# A nanobody against a Streptomyces SH3 domain-containing protein

The target was an SH3 domain-containing protein from Streptomyces.

Target sequence: MVTFGIVSAMGAAATTAGAAAADRAGVWAVEGHSFTIRAAASTSSAKLTTIGDSRAKVACTHTPCVRNDNGGSYTCWHGGPSDNDWLKVVWGNRSGWVAAACVEGGRI

Starting nanobody, numbered sequentially along the chain: QVQLQESGGGLVQAGGSLRLSCATSTHTLRKYRMAWFRQAPGKEREFVAVLYAYSGRTDYANSVKNRFTISRDNAKNTVYLQMNSLKPEDTAVYYCAATRDYYADTRPSDYDNWGQGTQVTVSS

All structures and binding effects here were computed, not measured.

## The binder's loops around target Glu104 and Gly105

The first variant put phenylalanine in place of Tyr52 and glycine in place of Asp110, a probable impairment of binding. Tyr52, in CDR2, had no stable contact, and phenylalanine only grazed target Gly105. Glycine gave up the salt bridge from CDR3 to target Arg107, which seemed the likelier cost.

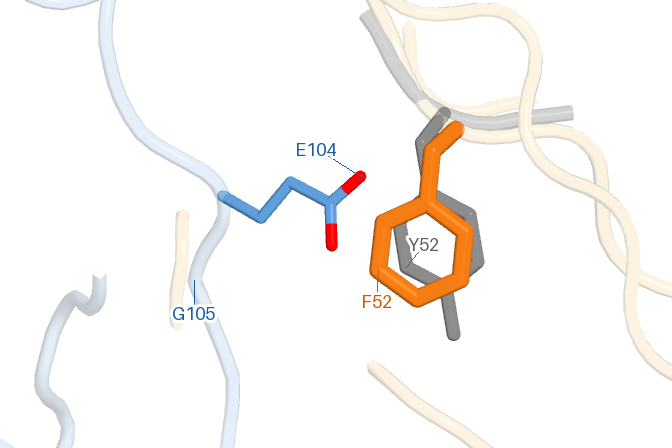
Phenylalanine in place of Tyr52 near target Glu104 and Gly105, with the old side chain gray, the new one orange and target residues blue. Throughout, dashed lines are the polar contacts of just the one model drawn; the text counts only contacts that most of the models share.

Taken together, isoleucine in place of Arg57 and leucine in place of Asp101 were predicted to disfavor binding strongly. Leucine lay against target Pro64 as aspartate had. Isoleucine still reached target Glu104 but could not pair with its charge, and the missing salt bridge may have explained much of the drop.

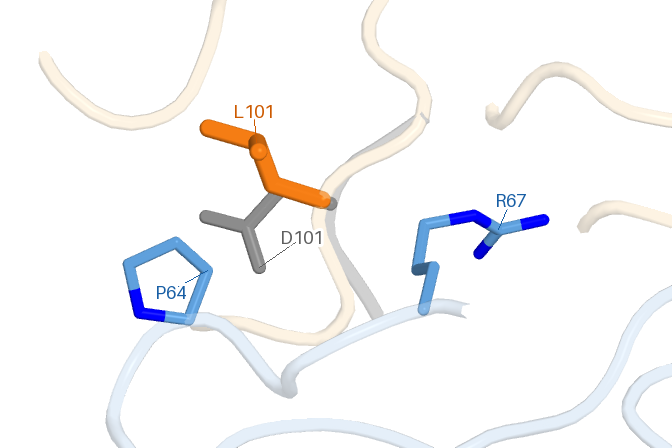
Leucine in place of Asp101, near target Pro64 and Arg67.

Threonine in place of Tyr102 and tryptophan in place of Tyr103, both in CDR3, were expected to weaken the complex. Threonine kept the main-chain hydrogen bond with target Gly106 but lost the tyrosine's packing and hydrogen bond at target Ala100. Tryptophan covered much the same surface as Tyr103, without its hydrogen bonds to target Asp23 and Arg107.

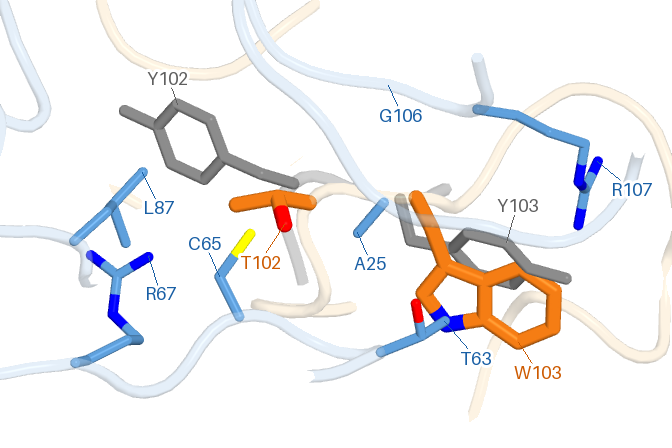
Threonine in place of Tyr102 and tryptophan in place of Tyr103, with target Ala25, Thr63, Cys65, Leu87 and Arg107.

Next came glycine in place of Lys31 and lysine in place of Arg57: a probable loss of affinity. Salt bridges disappeared from CDR1 to target Asp83 and from CDR2 to target Glu104. Lysine kept the charge at position 57 yet found no lasting partner, suggesting that arginine's reach or forked end mattered.

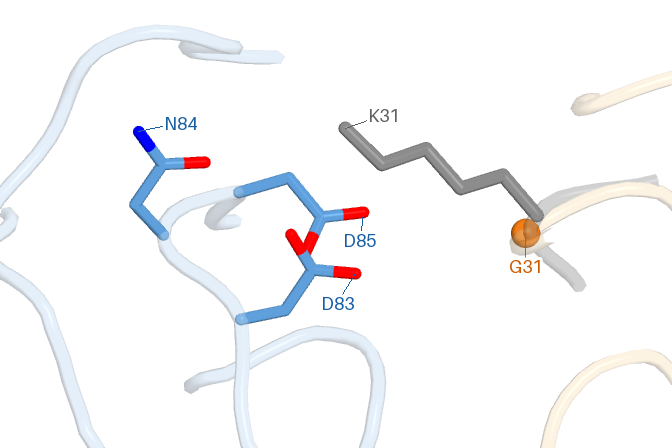
Glycine in place of Lys31, near target Asp83, Asn84 and Asp85.

As a pair, lysine in place of Arg57 and lysine in place of Tyr102 appeared to disfavor modelled binding heavily. Lys57 merely brushed target Glu104. Lys102 retained contact with target Leu87, Gly105 and Gly106 but lost Ala100, and its charge may have sat poorly on this largely nonpolar patch.

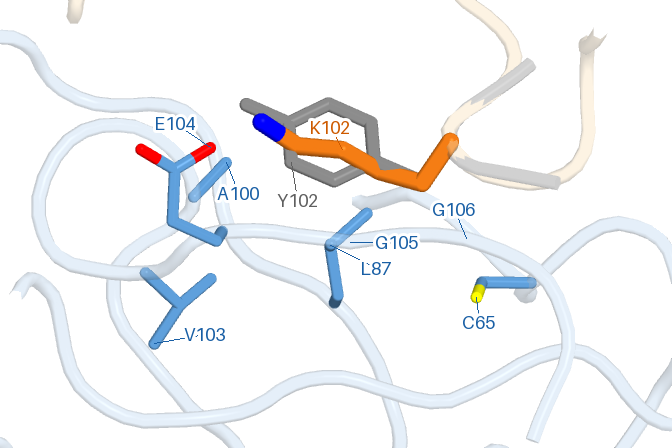
Lysine in place of Tyr102, among target Leu87, Ala100, Gly105 and Gly106.

With serine in place of Arg30 and leucine in place of Tyr102, the complex was expected to be weaker. Serine dropped a salt bridge to target Asp83. Leucine rested on target Leu87 and Gly105 but also missed Ala100, so hydrophobicity alone did not reproduce the tyrosine's contacts.

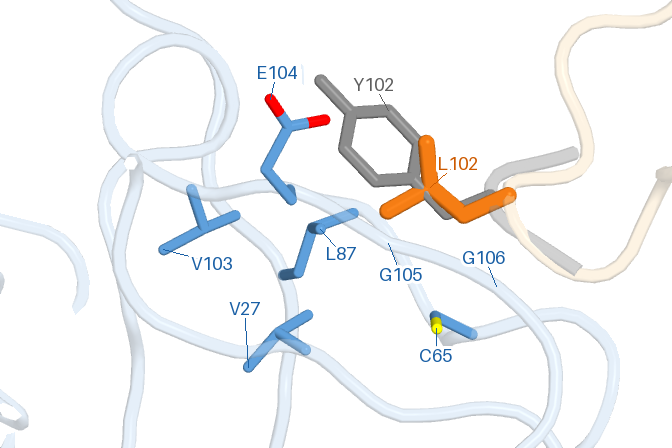
Leucine in place of Tyr102, among target Cys65, Leu87, Gly105 and Gly106.

## The charges at target Arg107, Arg67 and Glu104

Glutamate in place of Asp105 and lysine in place of the binder's Arg107 gave a probable improvement in binding. Glutamate, longer by a methylene, kept the salt bridge to target Arg107 while also lying against that residue and hydrogen-bonding to its backbone. Lysine gave up packing there and a salt bridge to target Asp23, and remained near the like charge of target Arg107. The contacts pointed toward the glutamate, though neither substitution was tested alone. Both were carried forward in the best design so far.

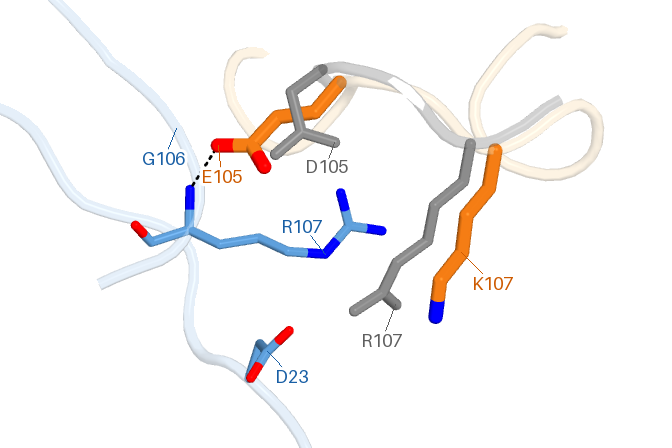
Glutamate in place of Asp105 and lysine in place of binder Arg107, with target Asp23, Gly106 and Arg107.

On that background, asparagine in place of Arg100 and alanine in place of Asp110 were predicted to disfavor binding sharply. Despite the like charge of target Arg67, Arg100 had packed against it and formed salt bridges to target Asp69 and Asp85. Asparagine lost both bridges, and alanine lost the one to target Arg107. Binder Tyr54 also let go of target Asp83, so the damage seemed to spread.

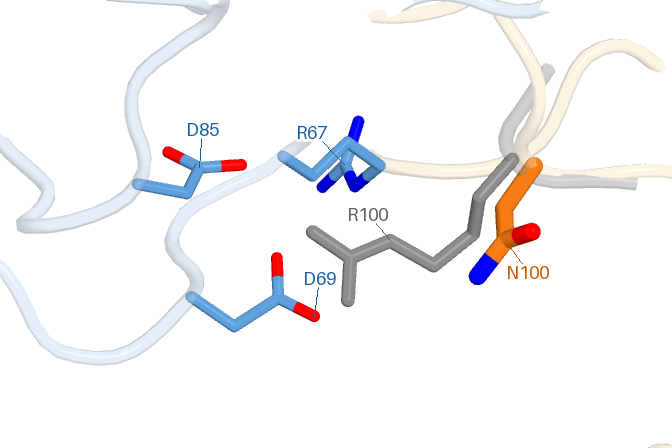
Asparagine in place of Arg100, near target Arg67, Asp69 and Asp85.

Arginine in place of Ser55 and lysine in place of Asp110 were expected to weaken the complex greatly. Arginine turned a hydrogen bond with target Glu104 into a salt bridge, reached target Val30 and Trp77, and bonded to nearby backbone. Lysine paired with target Asp23, whereas aspartate had paired with target Arg107. These new contacts did not explain the result. The cost may have come from the charge reversal, or from the hydrogen bonds lost between Tyr54 and target Asp83 and between Tyr103 and target Arg107.

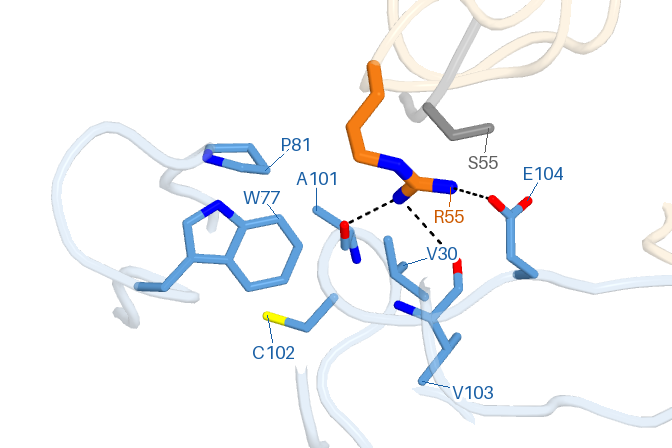
Arginine in place of Ser55, with target Val30, Trp77, Ala101, Val103 and Glu104.

## CDR3 between target Asp23 and Leu87

Lysine in place of Arg33 and aspartate in place of Tyr103 amounted to a probable impairment of binding. Lysine lost the hydrogen bond to the backbone of target Gly105. Aspartate kept only target Ala25 and Thr63 from the tyrosine's broad footprint, and may have been repelled by target Asp23.

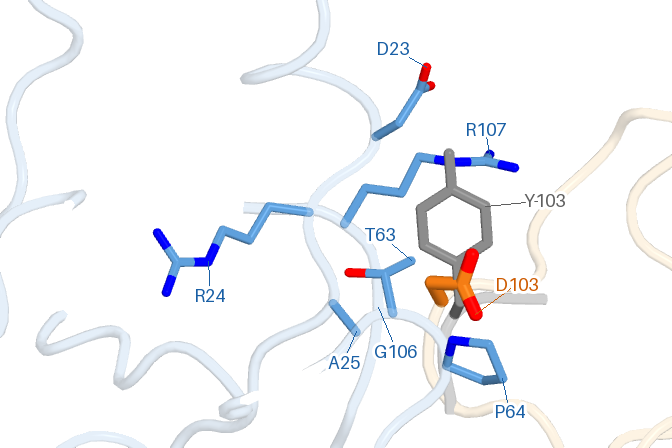
Aspartate in place of Tyr103, near target Asp23, Ala25, Thr63 and Arg107.

In combination, tyrosine in place of Arg57 and serine in place of Tyr102 appeared highly unfavorable to computed binding. Tyr57 no longer engaged target Glu104. Serine, probably too small for the site, touched only target Gly105, losing the packing on target Leu87 and Glu104 and the hydrogen bonds to target Ala100 and Gly106.

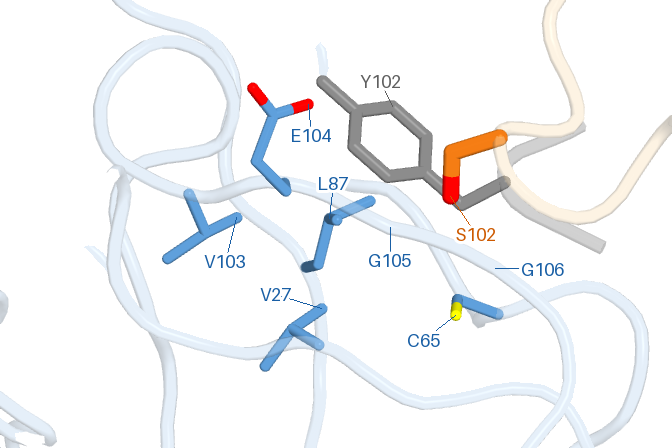
Serine in place of Tyr102, among target Leu87, Glu104, Gly105 and Gly106.

Leucine in place of Arg57 and leucine in place of Tyr103 were expected to leave a much weaker complex. Leu103 preserved most of the tyrosine's packing, so suspicion fell on CDR2. There Leu57 lost target Glu104, Ser55 lost its hydrogen bond to the same residue, and Tyr54 parted from target Asp83.

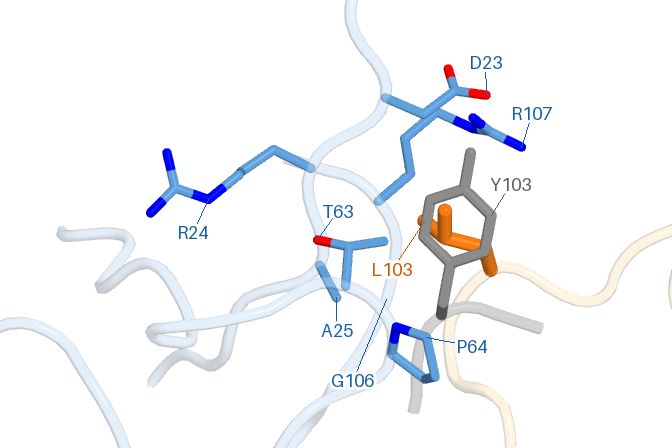
Leucine in place of Tyr103, with target Asp23, Ala25, Thr63 and Arg107.

The next variant had serine in place of Arg30 and aspartate in place of Glu105: probably a large impairment of binding. Serine again lost target Asp83, and aspartate made no lasting contact with target Arg107. Aspartate had managed that salt bridge in the starting design, so the value of glutamate's extra length may have depended on its neighbors.

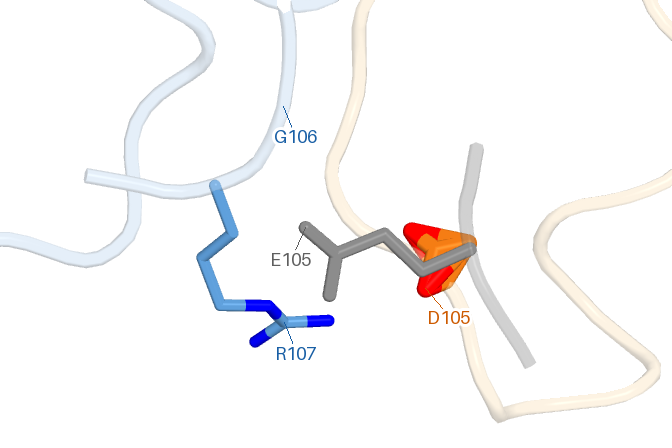
Aspartate in place of Glu105, near target Gly106 and Arg107.

Taken together, glycine in place of Tyr103 and proline in place of Ala104 were predicted to favor binding. Glycine shed the ring's contacts but made a main-chain hydrogen bond with target Arg107. Proline, where alanine had made no stable contact, took over the packing on target Asp23 and Thr63.

The surroundings shifted too. Tyr102 exchanged its hydrogen bonds to target Ala100 and Gly106 for a main-chain bond with target Cys65. Arg57 gained packing on target Trp28 and replaced Arg33 in bonding to the backbone of target Gly105. A flexible glycine beside a rigid proline plausibly let the loop settle differently. This variant became the best design so far.

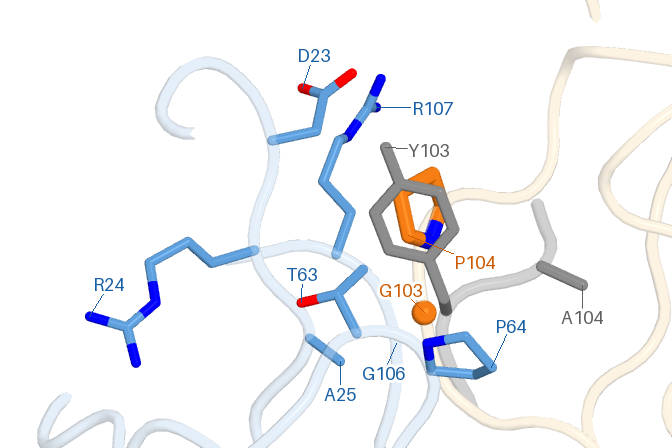
Glycine in place of Tyr103 and proline in place of Ala104, with target Asp23, Thr63, Pro64 and Arg107.

From there, asparagine in place of Asp101 and histidine in place of Tyr102 were expected to weaken the complex. Asp101 by then formed a salt bridge with target Arg67, which the neutral amide reduced to a hydrogen bond. The smaller histidine ring held target Cys65 and Leu87 but lost Gly105. Either change could have contributed.

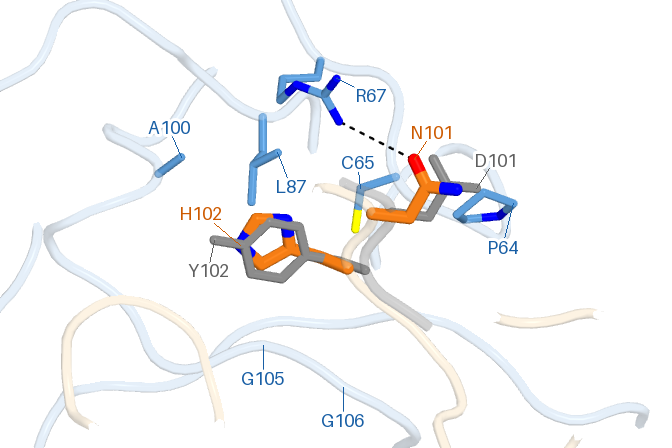
Asparagine in place of Asp101 and histidine in place of Tyr102, with target Pro64, Cys65, Arg67, Leu87 and Gly105.

## CDR2 beside target Val30 and CDR3 beside target Pro64

Leucine in place of Tyr54 and threonine in place of Ser55 brought a probable steep loss of affinity. Tyr54 had hydrogen-bonded to target Asp83 and Asp85 while lying against both and against target Ala100 and Ala101. Leucine kept only Ala101. Threonine retained the bond to target Glu104 and added packing there and on target Val30, leaving the missing tyrosine as the likelier cause.

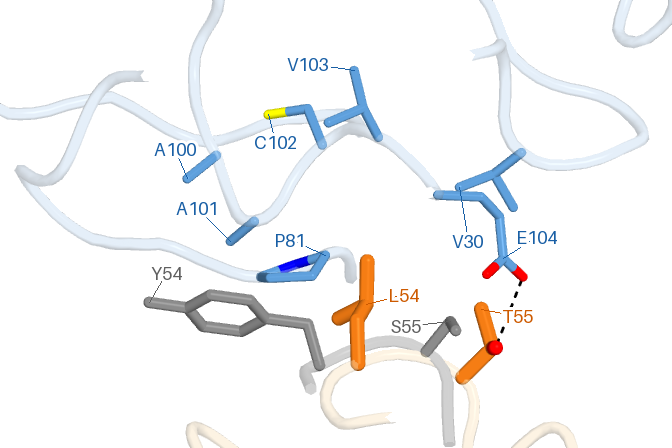
Leucine in place of Tyr54 and threonine in place of Ser55, with target Val30, Ala100, Ala101 and Glu104.

Jointly, arginine in place of Ser55 and serine in place of Gly103 appeared to disfavor modelled binding severely. This time arginine met only target Val30, forfeiting Glu104. Ser103 touched target Pro64 but lacked glycine's main-chain bond with target Arg107, and Glu105 lost its salt bridge to that residue. Even a small side chain may have upset this form of the loop.

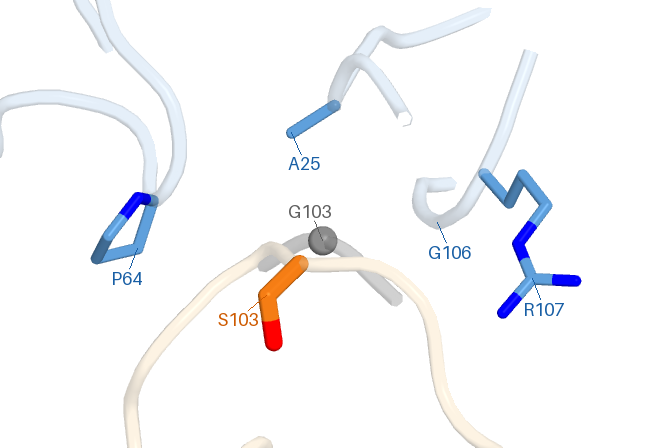
Serine in place of Gly103, near target Ala25, Pro64, Gly106 and Arg107.

## The whole interface

The best design overall carried glycine in place of Tyr103, proline in place of Ala104, glutamate in place of Asp105 and lysine in place of binder Arg107. It was predicted to bind far better than the starting nanobody, and its interface was modelled with confidence.

Final sequence: QVQLQESGGGLVQAGGSLRLSCATSTHTLRKYRMAWFRQAPGKEREFVAVLYAYSGRTDYANSVKNRFTISRDNAKNTVYLQMNSLKPEDTAVYYCAATRDYGPETKPSDYDNWGQGTQVTVSS

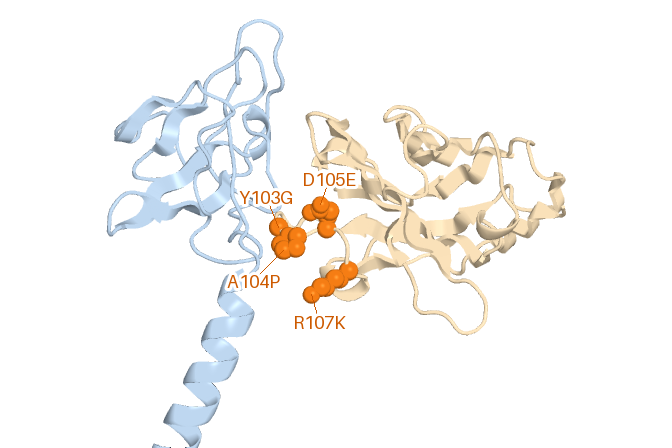
The final complex, with the target pale blue, the binder pale orange and the side chains that differ from the start as orange spheres.

Because the substitutions came in pairs, preferences at single positions remained inferences. The predictions favored basic side chains facing the target's acids: Arg30 and Lys31 at Asp83, Arg57 at Glu104, and Arg100 at Asp69 and Asp85. They favored acids facing its arginines, with Asp101 at Arg67 and Glu105 at Arg107. Tyrosine was preferred at binder position 54, for packing and hydrogen bonds, and at 102, to cover target Cys65, Leu87 and Gly105. A small serine suited position 55, and Gly103 with Pro104 suited the surface around target Asp23, Thr63 and Arg107.

The predictions went against variants that replaced the binder's Arg57, even with lysine, exchanged Tyr54 or Tyr102, or put arginine at position 55. They also went against those that removed Asp110, although it made no stable contact in the final complex. Giving up Tyr103 was favored only when glycine and the neighboring proline arrived together.